The starting design is an 87-residue minibinder that lays its first and third helices against an amino acid decarboxylase from Pseudomonadota.

Target sequence: MALKQYGIEKFGRLIDQNIAQGHYFSGLIEAEPTLELTAPTSINIVCFRYRGDGLTAERQKALDTEIMLRLQEDGIAALSDTTVHGQHCLRVAINNHRTRRDDLDLLVRETVRLGQEISRPGVAG

Starting binder: SEREKIIEQAKEYLAYLKEMKEEDPENFNNDPVTKELINIVKKLIFVLKNPEGDEEELEEFIEEIEKNRTPKEQVEILEKKLEEVMQ

Here is the predicted structure of the unmutated complex.
């Protein structure tokens, strides 16, 4: 009745779904001029940052950190920061089988909005 | 096979966790992504060991690995359990 493969096959499909969502999110970032991927997309992890040409490393870190904190309040995805090859960036784990593509669209849209808002000249104060 | 696919996935997640730990050891235990990836590995190894297991058994397995352990310690145990499953 209950086959040995039932749990394995179902869980494998959930993992495949998470990986597919990671690729979808990476594609949204690649299409967005104000964002850039900072590492190859691996498993269901996507690393990216707000493209801040001309920013000091300190300012870039402050910008990405503020974006991270405001996105975490929304609770859409597990999100943290990291440093890859000396560059501070954001890391998203797409782990929830209930994550919809609309949620990823929203995550990108909010990242862009926040980055533009925070990086605007004269907004620092 | 699905079993081989899940074993390879567990290896990839554990390798990623090792890289996170090496890059930022001070924040590893408190990083929300660390916790998410560890939970994925717990589920992968549980299914490999208990293909007929249910959600209650999964929750017991997760708690057993997590109890009185930091995320770093959990990764070490999960690496060992993966090796056992591969035997």
């Amino acid at each position: 009745m209950a086959l040995k493969q039932y749990g394995i096959e179902k869980f494998g499909r959930l993992i495949d779904q998470n990986i597919a969502q990671g690729h979808y999110f990476s594609g949204l970032i690649e299409a967005e001029p104000t964002l850039e991927l900072t590492a190859p997309t691996s498993i269901n992890i996507v690393c990216f940052r707000y493209r801040g040409d001309g920013l000091t490393a300190e300012r870039q870190k402050a910008l990405d950190t503020e974006i991270m904190l405001r996105l975490q309040e929304d609770g859409i995805a597990a999100l943290s920061d990291t440093t890859v090859h000396g560059q501070h960036c954001l890391r998203v784990a797409i782990n929830n089988h209930r994550t919809r593509r609309d949620d990823l669209d929203l995550l990108v849209r909010e990242t862009v909005r926040l980055g533009q808002e925070i990086s605007r000249p004269g907004v620092a104060g | 096979s699905e079993r081989e696919k899940i074993i390879e996935q567990a290896k990839e997640y554990l390798a990623y966790l090792k890289e996170m730990k090496e890059e930022d050891p001070e924040n590893f235990n408190n990083d929300p992504v660390t916790k998410e990836l560890i939970n994925i590995v717990k589920k992968l190894i549980f299914v490999l060991k208990n293909p007929e297991g249910d959600e209650e058994e999964l929750e017991e397995f997760i708690e057993e690995i997590e109890k009185n352990r930091t995320p770093k310690e959990q990764v070490e145990i999960l690496e060992k359990k993966l090796e056992e499953v591969m035997q």

The first helix runs from target Ile8 and Asp16 toward target Ile45 and Arg91, while the third covers target Phe11, Ile15 and Asn95. None of these binders has been made or assayed, so all structures and outcomes are predictions. Each step alters the parent sequence, the best design so far. Residues belong to the binder unless marked as the target's.

## Step 1

Tyr16 rests against target Ile43, Ile45 and Arg91, and Lys43 against target Phe11. Glu36 hydrogen-bonds to target Asn95, and Glu52 to the backbone of target Leu3 and Lys4. What does Tyr16Glu + Glu36Ser + Lys43Met + Glu52Asp do?

It comes out behind in the prediction. Ser36 and Met43 keep those partners, but Glu16 hardly reaches the target and Asp52 loses the backbone hydrogen bonds. Either loss could be responsible.

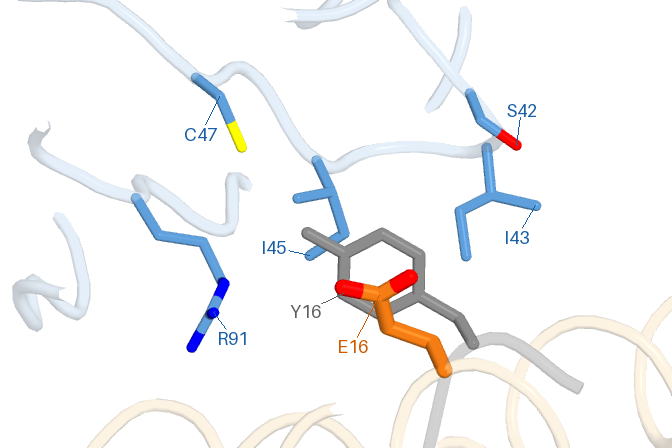
Tyr16Glu beside target Ile43, Ile45 and Arg91, with the old side chain gray, the new one orange and target residues blue. In every panel, a dashed line is a polar contact in that particular model; the text follows the consensus of the predictions, so the two can differ.

## Step 2

Ile40, on the third helix, touches target Asn95. How does Tyr16Glu + Ile40Met fare, changing both this contact and the tyrosine's?

The modelled interaction gets weaker. Glu16 meets target Ile45 and forms a salt bridge with target Arg91, but Asp31 loses its own bridge to that arginine. Trading one charge pair for another probably cannot repay the loss of a ring.

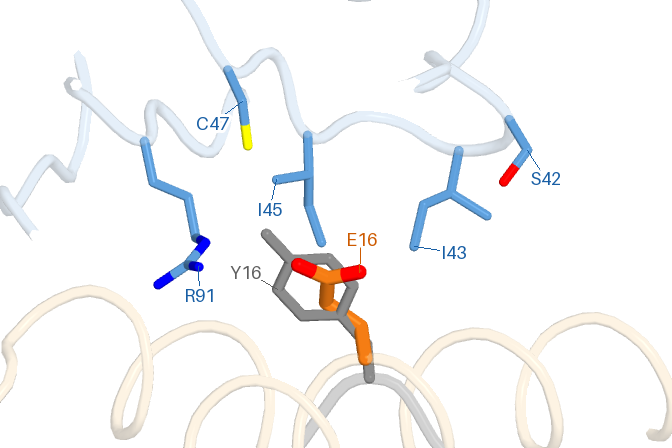
Tyr16Glu near target Ile45 and Arg91.

## Step 3

Glu23 grazes target Thr82 and Thr83, Leu37 sits on target Ile45, and Glu36 and Ile40 meet target Asn95. What follows from Glu23Val + Glu36His + Leu37Ile + Ile40Lys?

The variant underperforms badly in silico. It has no reliable placement, so new contacts cannot be read. Reshaping position 37 and charging position 40 may spoil the third helix's hydrophobic face.

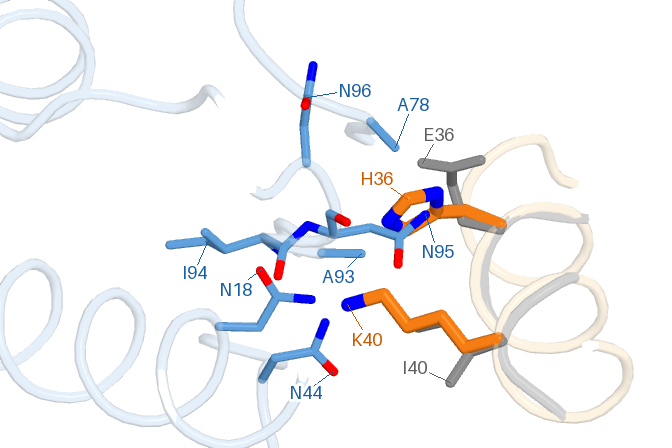
Ile40Lys and Glu36His, laid onto the parent's pose, near target Asn44, Ala78 and Asn95.

## Step 4

What if the contacts with target Ile45 and Asn95 change shape but stay hydrophobic, as in Leu37Phe + Ile40Val?

The pair is predicted to be strongly deleterious, again without a trustworthy pose. Phenylalanine may crowd the interface, or valine, shorter and less suited to helices, may support it poorly.

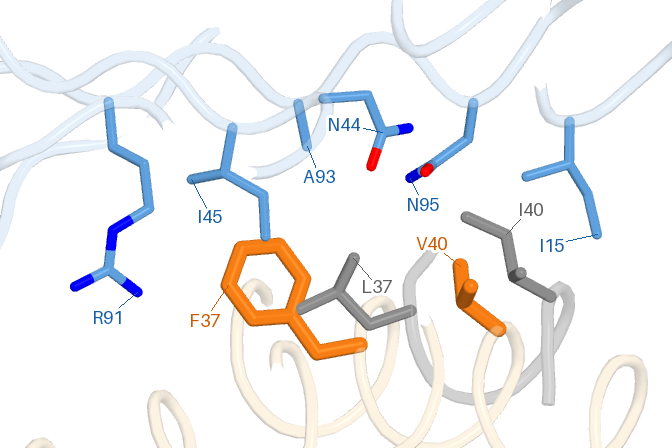
Leu37Phe and Ile40Val with target Ile15, Ile45 and Asn95.

## Step 5

Return to Tyr16, Glu36, Lys43 and Glu52, whose partners include target Ile45, Asn95, Phe11 and Lys4, respectively. How does Tyr16His + Glu36Gly + Lys43Arg + Glu52Arg compare?

It underperforms the parent sequence in silico. Arg43 still meets target Phe11, but His16 retains only target Ile45, and Gly36 and Arg52 give up their predecessors' hydrogen bonds. The cost is plausibly shared.

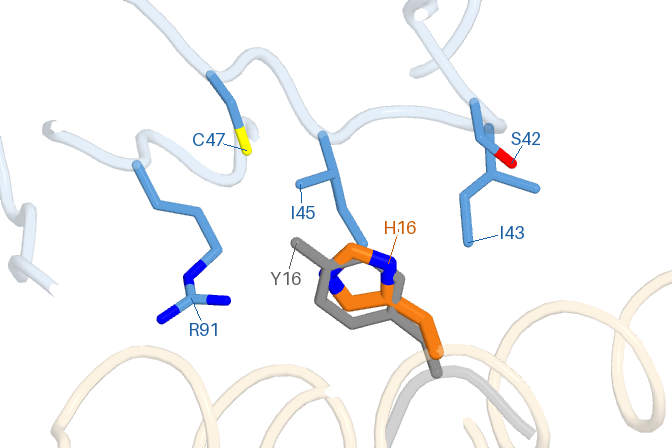
Tyr16His beside target Ile43, Ile45 and Arg91.

## Step 6

Tyr16Glu + Glu36Ser + Ile40Met + Glu52Asp recombines earlier swaps at the contacts with target Ile45, Asn95 and Lys4. Where does it land?

The prediction puts it behind. Ser36 hydrogen-bonds to target Asn95, which Met40 also touches, but Asp52 only brushes the target and Glu16 keeps just target Ile45. The missing tyrosine is a recurring suspect, though never changed alone.

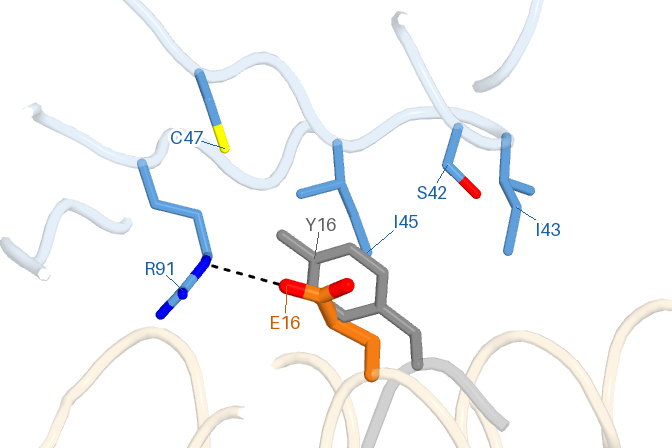
Tyr16Glu among target Ser42, Ile45 and Arg91.

## Step 7

On the first helix, Glu2 touches target Glu9 and Gln9 touches target Ile15. Ile40 meets target Asn95, while Leu58, on the fourth helix, has no steady target partner. What comes of Glu2Asp + Gln9Tyr + Ile40Met + Leu58Met?

It comes out ahead in the prediction and becomes the parent sequence. Tyr9 spans target Ile15 and Ile19 and hydrogen-bonds to target Asp16, while Met40 reaches target Ile15. Better coverage of this hydrophobic patch is the likeliest reason, since Asp2 sits near a like charge and Met58 makes no steady contact, but no swap is isolated.

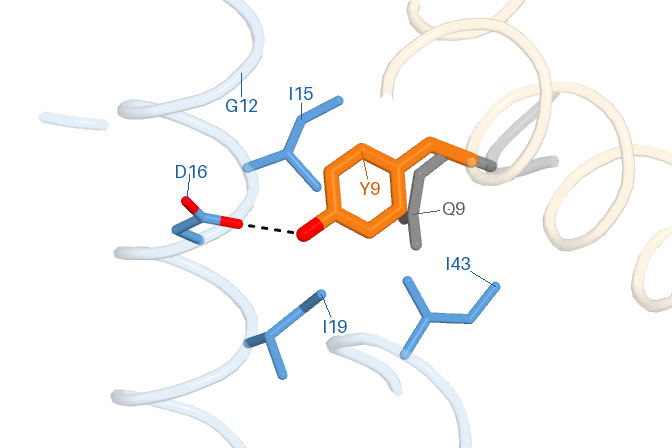
Gln9Tyr with target Ile15, Asp16 and Ile19.

## Step 8

Tyr16 now hydrogen-bonds to target Arg91, which Met20 also touches. Leu44 covers target Phe11 and Ile15, and Val47 target Ile8 and Phe11. What is the effect of Tyr16Asp + Met20Trp + Leu44Met + Val47Trp?

The set is predicted to be deleterious. Met44 keeps its partners, Trp20 adds target Ile45 and Trp47 adds target Gly7, but Asp16 has only a hydrogen bond to target Ser42. Bulk elsewhere apparently does not replace the tyrosine.

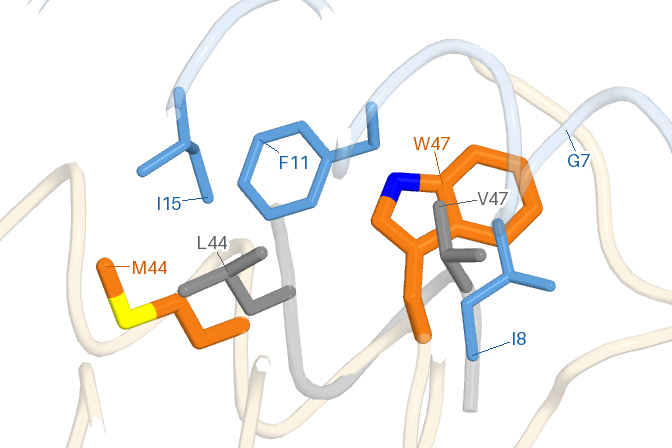
Val47Trp and Leu44Met near target Ile8, Phe11 and Ile15.

## Step 9

Glu12 lies on target Ile43, Leu37 on target Ile45, and Val47 on target Phe11 and Ile8, the last of which Pro51 skims. How does Glu12Trp + Leu37Lys + Val47Ser + Pro51Tyr perform?

It falls far behind in the prediction, with no dependable bound arrangement. Putting charged and polar groups at hydrophobic contacts is a possible cause.

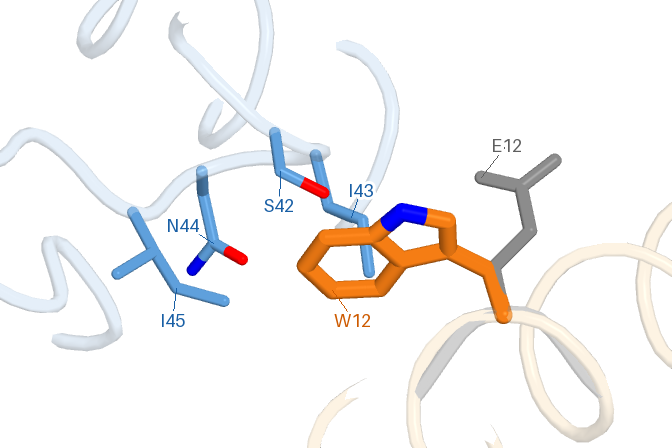
Glu12Trp, overlaid on the parent's pose, beside target Ser42 and Ile43.

## Step 10

In the parent sequence, Ile6 touches target Phe11 and Glu36 touches target Ala78. What happens with Ile6Leu + Glu36Ser?

The modelled interaction gets stronger, and both swaps are carried forward. Leu6 settles against target Ile8, and Ser36 hydrogen-bonds to target Asn95, including through backbone. A small polar residue seems to suit this spot, though leucine may share the credit. In steps 1 and 6, accompanying swaps may have masked any benefit from serine.

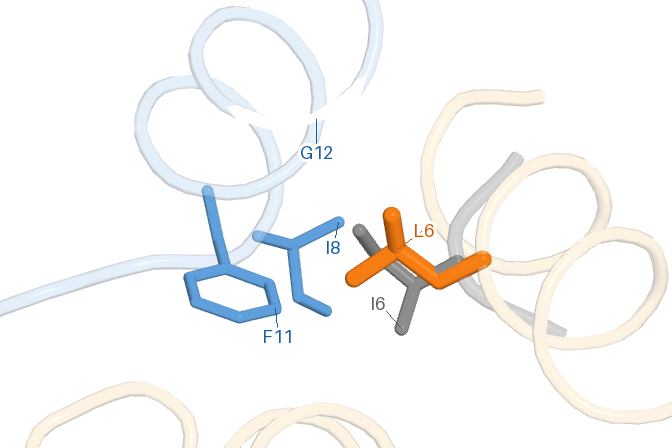
Ile6Leu with target Ile8, Phe11 and Gly12.

## Step 11

Tyr13 lies against target Ile43 and Asn44, hydrogen-bonding to the latter, and Met40 spans target Phe11, Ile15 and Asn95. What does Tyr13Phe + Met40Ile change?

The pair is predicted to be neutral, so the parent sequence stays. Phe13 loses the hydrogen bond but gains target Ile15, while Ile40 makes only glancing contact. Gains and losses may cancel.

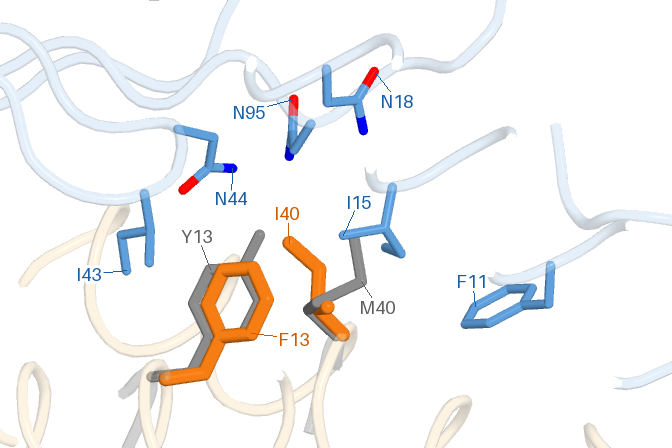
Tyr13Phe and Met40Ile near target Ile15, Ile43, Asn44 and Asn95.

## Step 12

Asp2 sits close to the like charge of target Glu9, and Lys43 leans on target Phe11. How does Asp2His + Lys43Arg fare?

It finishes about level in silico and is not kept. His2 touches target Glu9 without the like-charge pairing, and Arg43 keeps target Phe11. The repulsion, near the chain's end, probably costs little.

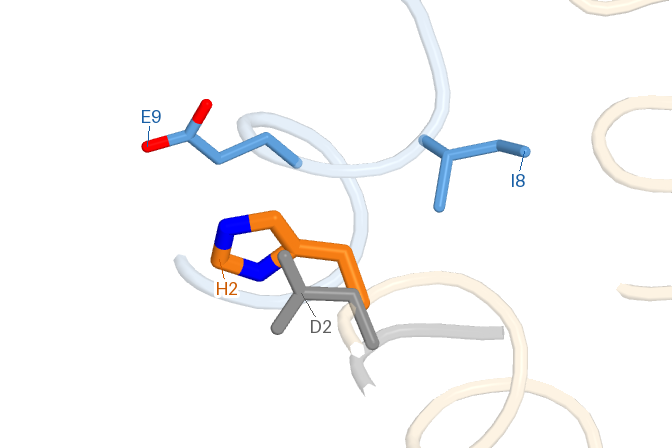
Asp2His beside target Ile8 and Glu9.

## Step 13

Loop residue Asp54 brushes target Lys4 and Gln5, and Glu55 shares a backbone-to-backbone hydrogen bond with target Lys4. What results from Asp54Ser + Glu55Asp?

The modelled interaction is essentially unchanged, and the parent sequence stands. Neither new residue holds a steady contact, suggesting that this edge contributes little.

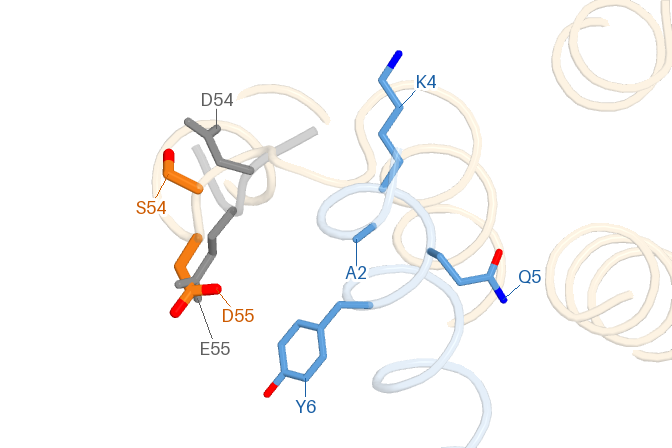
Glu55Asp and Asp54Ser near target Lys4, Gln5 and Tyr6.

## Step 14

Lys5 forms a salt bridge with target Asp16, and Tyr9 engages target Ile15, Asp16 and Ile19. Leu44 covers target Phe11 and Ile15, while Glu56 has no lasting contact. Where does Lys5Arg + Tyr9His + Leu44Phe + Glu56Ser finish?

It underperforms by a wide margin in silico. Most contacts survive, although His9 misses target Ile19 and Met40 loses target Phe11. A smaller ring at position 9 or crowding by Phe44 may contribute, but the contacts do not explain so large a drop.

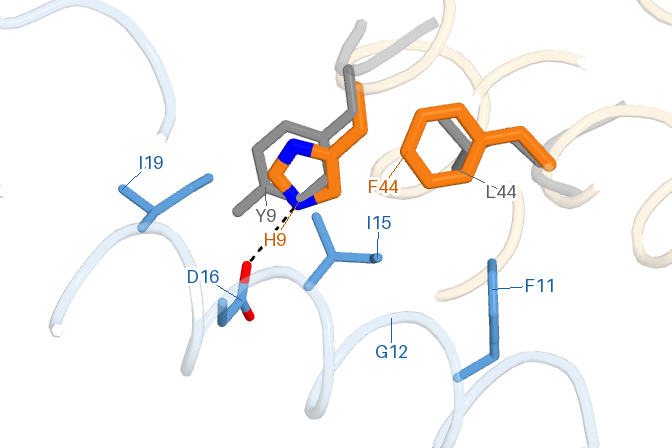
Tyr9His and Leu44Phe with target Phe11, Ile15, Asp16 and Ile19.

## Step 15

Asp31 hydrogen-bonds from a loop to target Ser80, and Leu44 rests on target Phe11 and Ile15. What does Asp31Glu + Leu44Asn bring?

The prediction is roughly a tie, and neither swap is adopted. Glu31 forms a salt bridge with target Arg91, while Asn44 lets go of target Ile15. The charge pair may offset the lost packing.

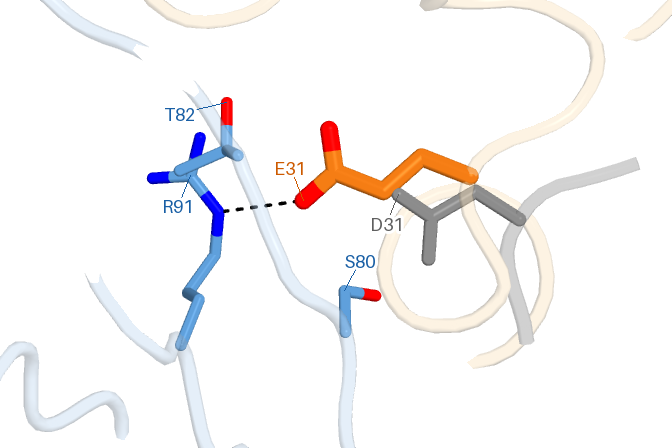
Asp31Glu beside target Ser80, Thr82 and Arg91.

## Step 16

Leu6 meets target Ile8, Tyr16 covers target Ser42, Ile45 and Arg91, Leu37 shares target Ile45, and Asp54 grazes target Lys4. How does Leu6Phe + Tyr16Asp + Leu37Met + Asp54Glu compare?

The modelled interaction gets much weaker. Phe6 broadens its contacts, Met37 keeps target Ile45 and Glu54 has no steady partner. As in step 8, Asp16 bonds only to target Ser42 and Tyr13 loses its packing against target Asn44. This again implicates position 16, though other swaps may deepen the loss.

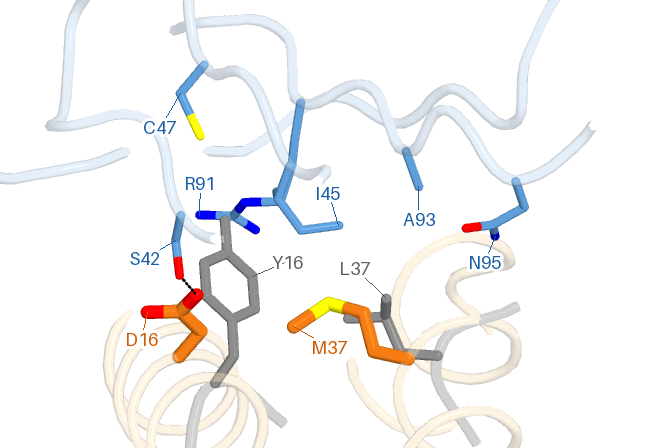
Tyr16Asp and Leu37Met near target Ser42, Ile45 and Arg91.

## Step 17

Glu12 touches target Ile43, and Tyr16 both lies against and hydrogen-bonds to target Arg91. What is the outcome of Glu12Phe + Tyr16Phe?

It is predicted to be deleterious. Phe12 meets target Ser42 and Ile43, while Phe16 keeps target Ile45 and Arg91 without the hydrogen bond. The hydroxyl may matter as well as the ring, although Phe12 could also be at fault.

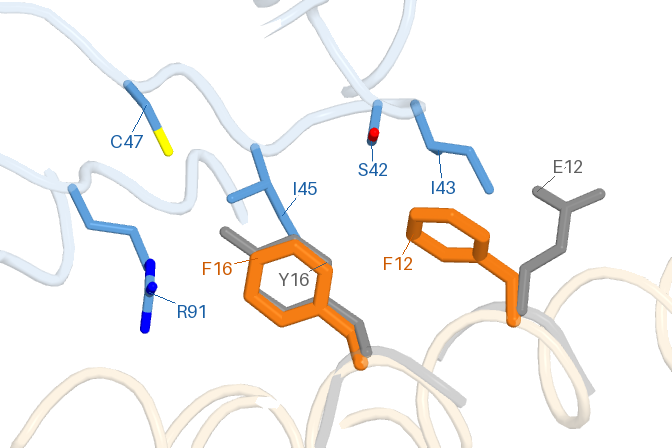
Tyr16Phe and Glu12Phe with target Ser42, Ile43, Ile45 and Arg91.

## What the target wants

The best design comes from step 10 and finishes far ahead of the start in the prediction, with a confidently modelled interface. It carries Glu2Asp + Ile6Leu + Gln9Tyr + Glu36Ser + Ile40Met + Leu58Met.

Final binder: SDREKLIEYAKEYLAYLKEMKEEDPENFNNDPVTKSLINMVKKLIFVLKNPEGDEEEMEEFIEEIEKNRTPKEQVEILEKKLEEVMQ

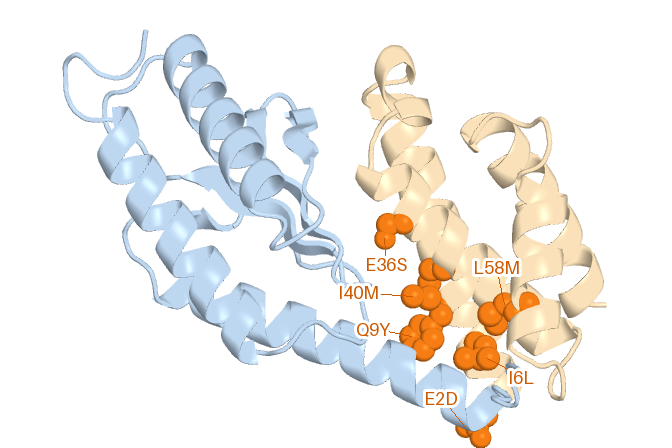
The final complex, with the target pale blue, the binder pale orange and side chains that differ from the start as orange spheres.

The predictions favor hydrophobic cover over target Ile8, Phe11, Ile15 and Ile19, supplied by Leu6, Tyr9, Met40, Leu44 and Val47, and over target Ile45, supplied by Tyr16 and Leu37. Tyrosine appears to suit positions 9 and 16 because it combines packing with hydrogen bonds to target Asp16 and Arg91, respectively. The favored design also keeps a positive charge at position 5 for target Asp16, an aromatic ring at 13 for target Ile43, and a small polar residue at 36 for target Asn95. Positions 2, 43, 54 and 55 look more tolerant.

The predictions disfavor every variant that replaces Tyr16, and strongly disfavor every one that replaces Leu37, as well as the set containing His9 and Phe44. Because swaps always come in groups, these assignments are inferences, but the pattern favors leaving Tyr16 and Leu37 in place and refining the packing around them.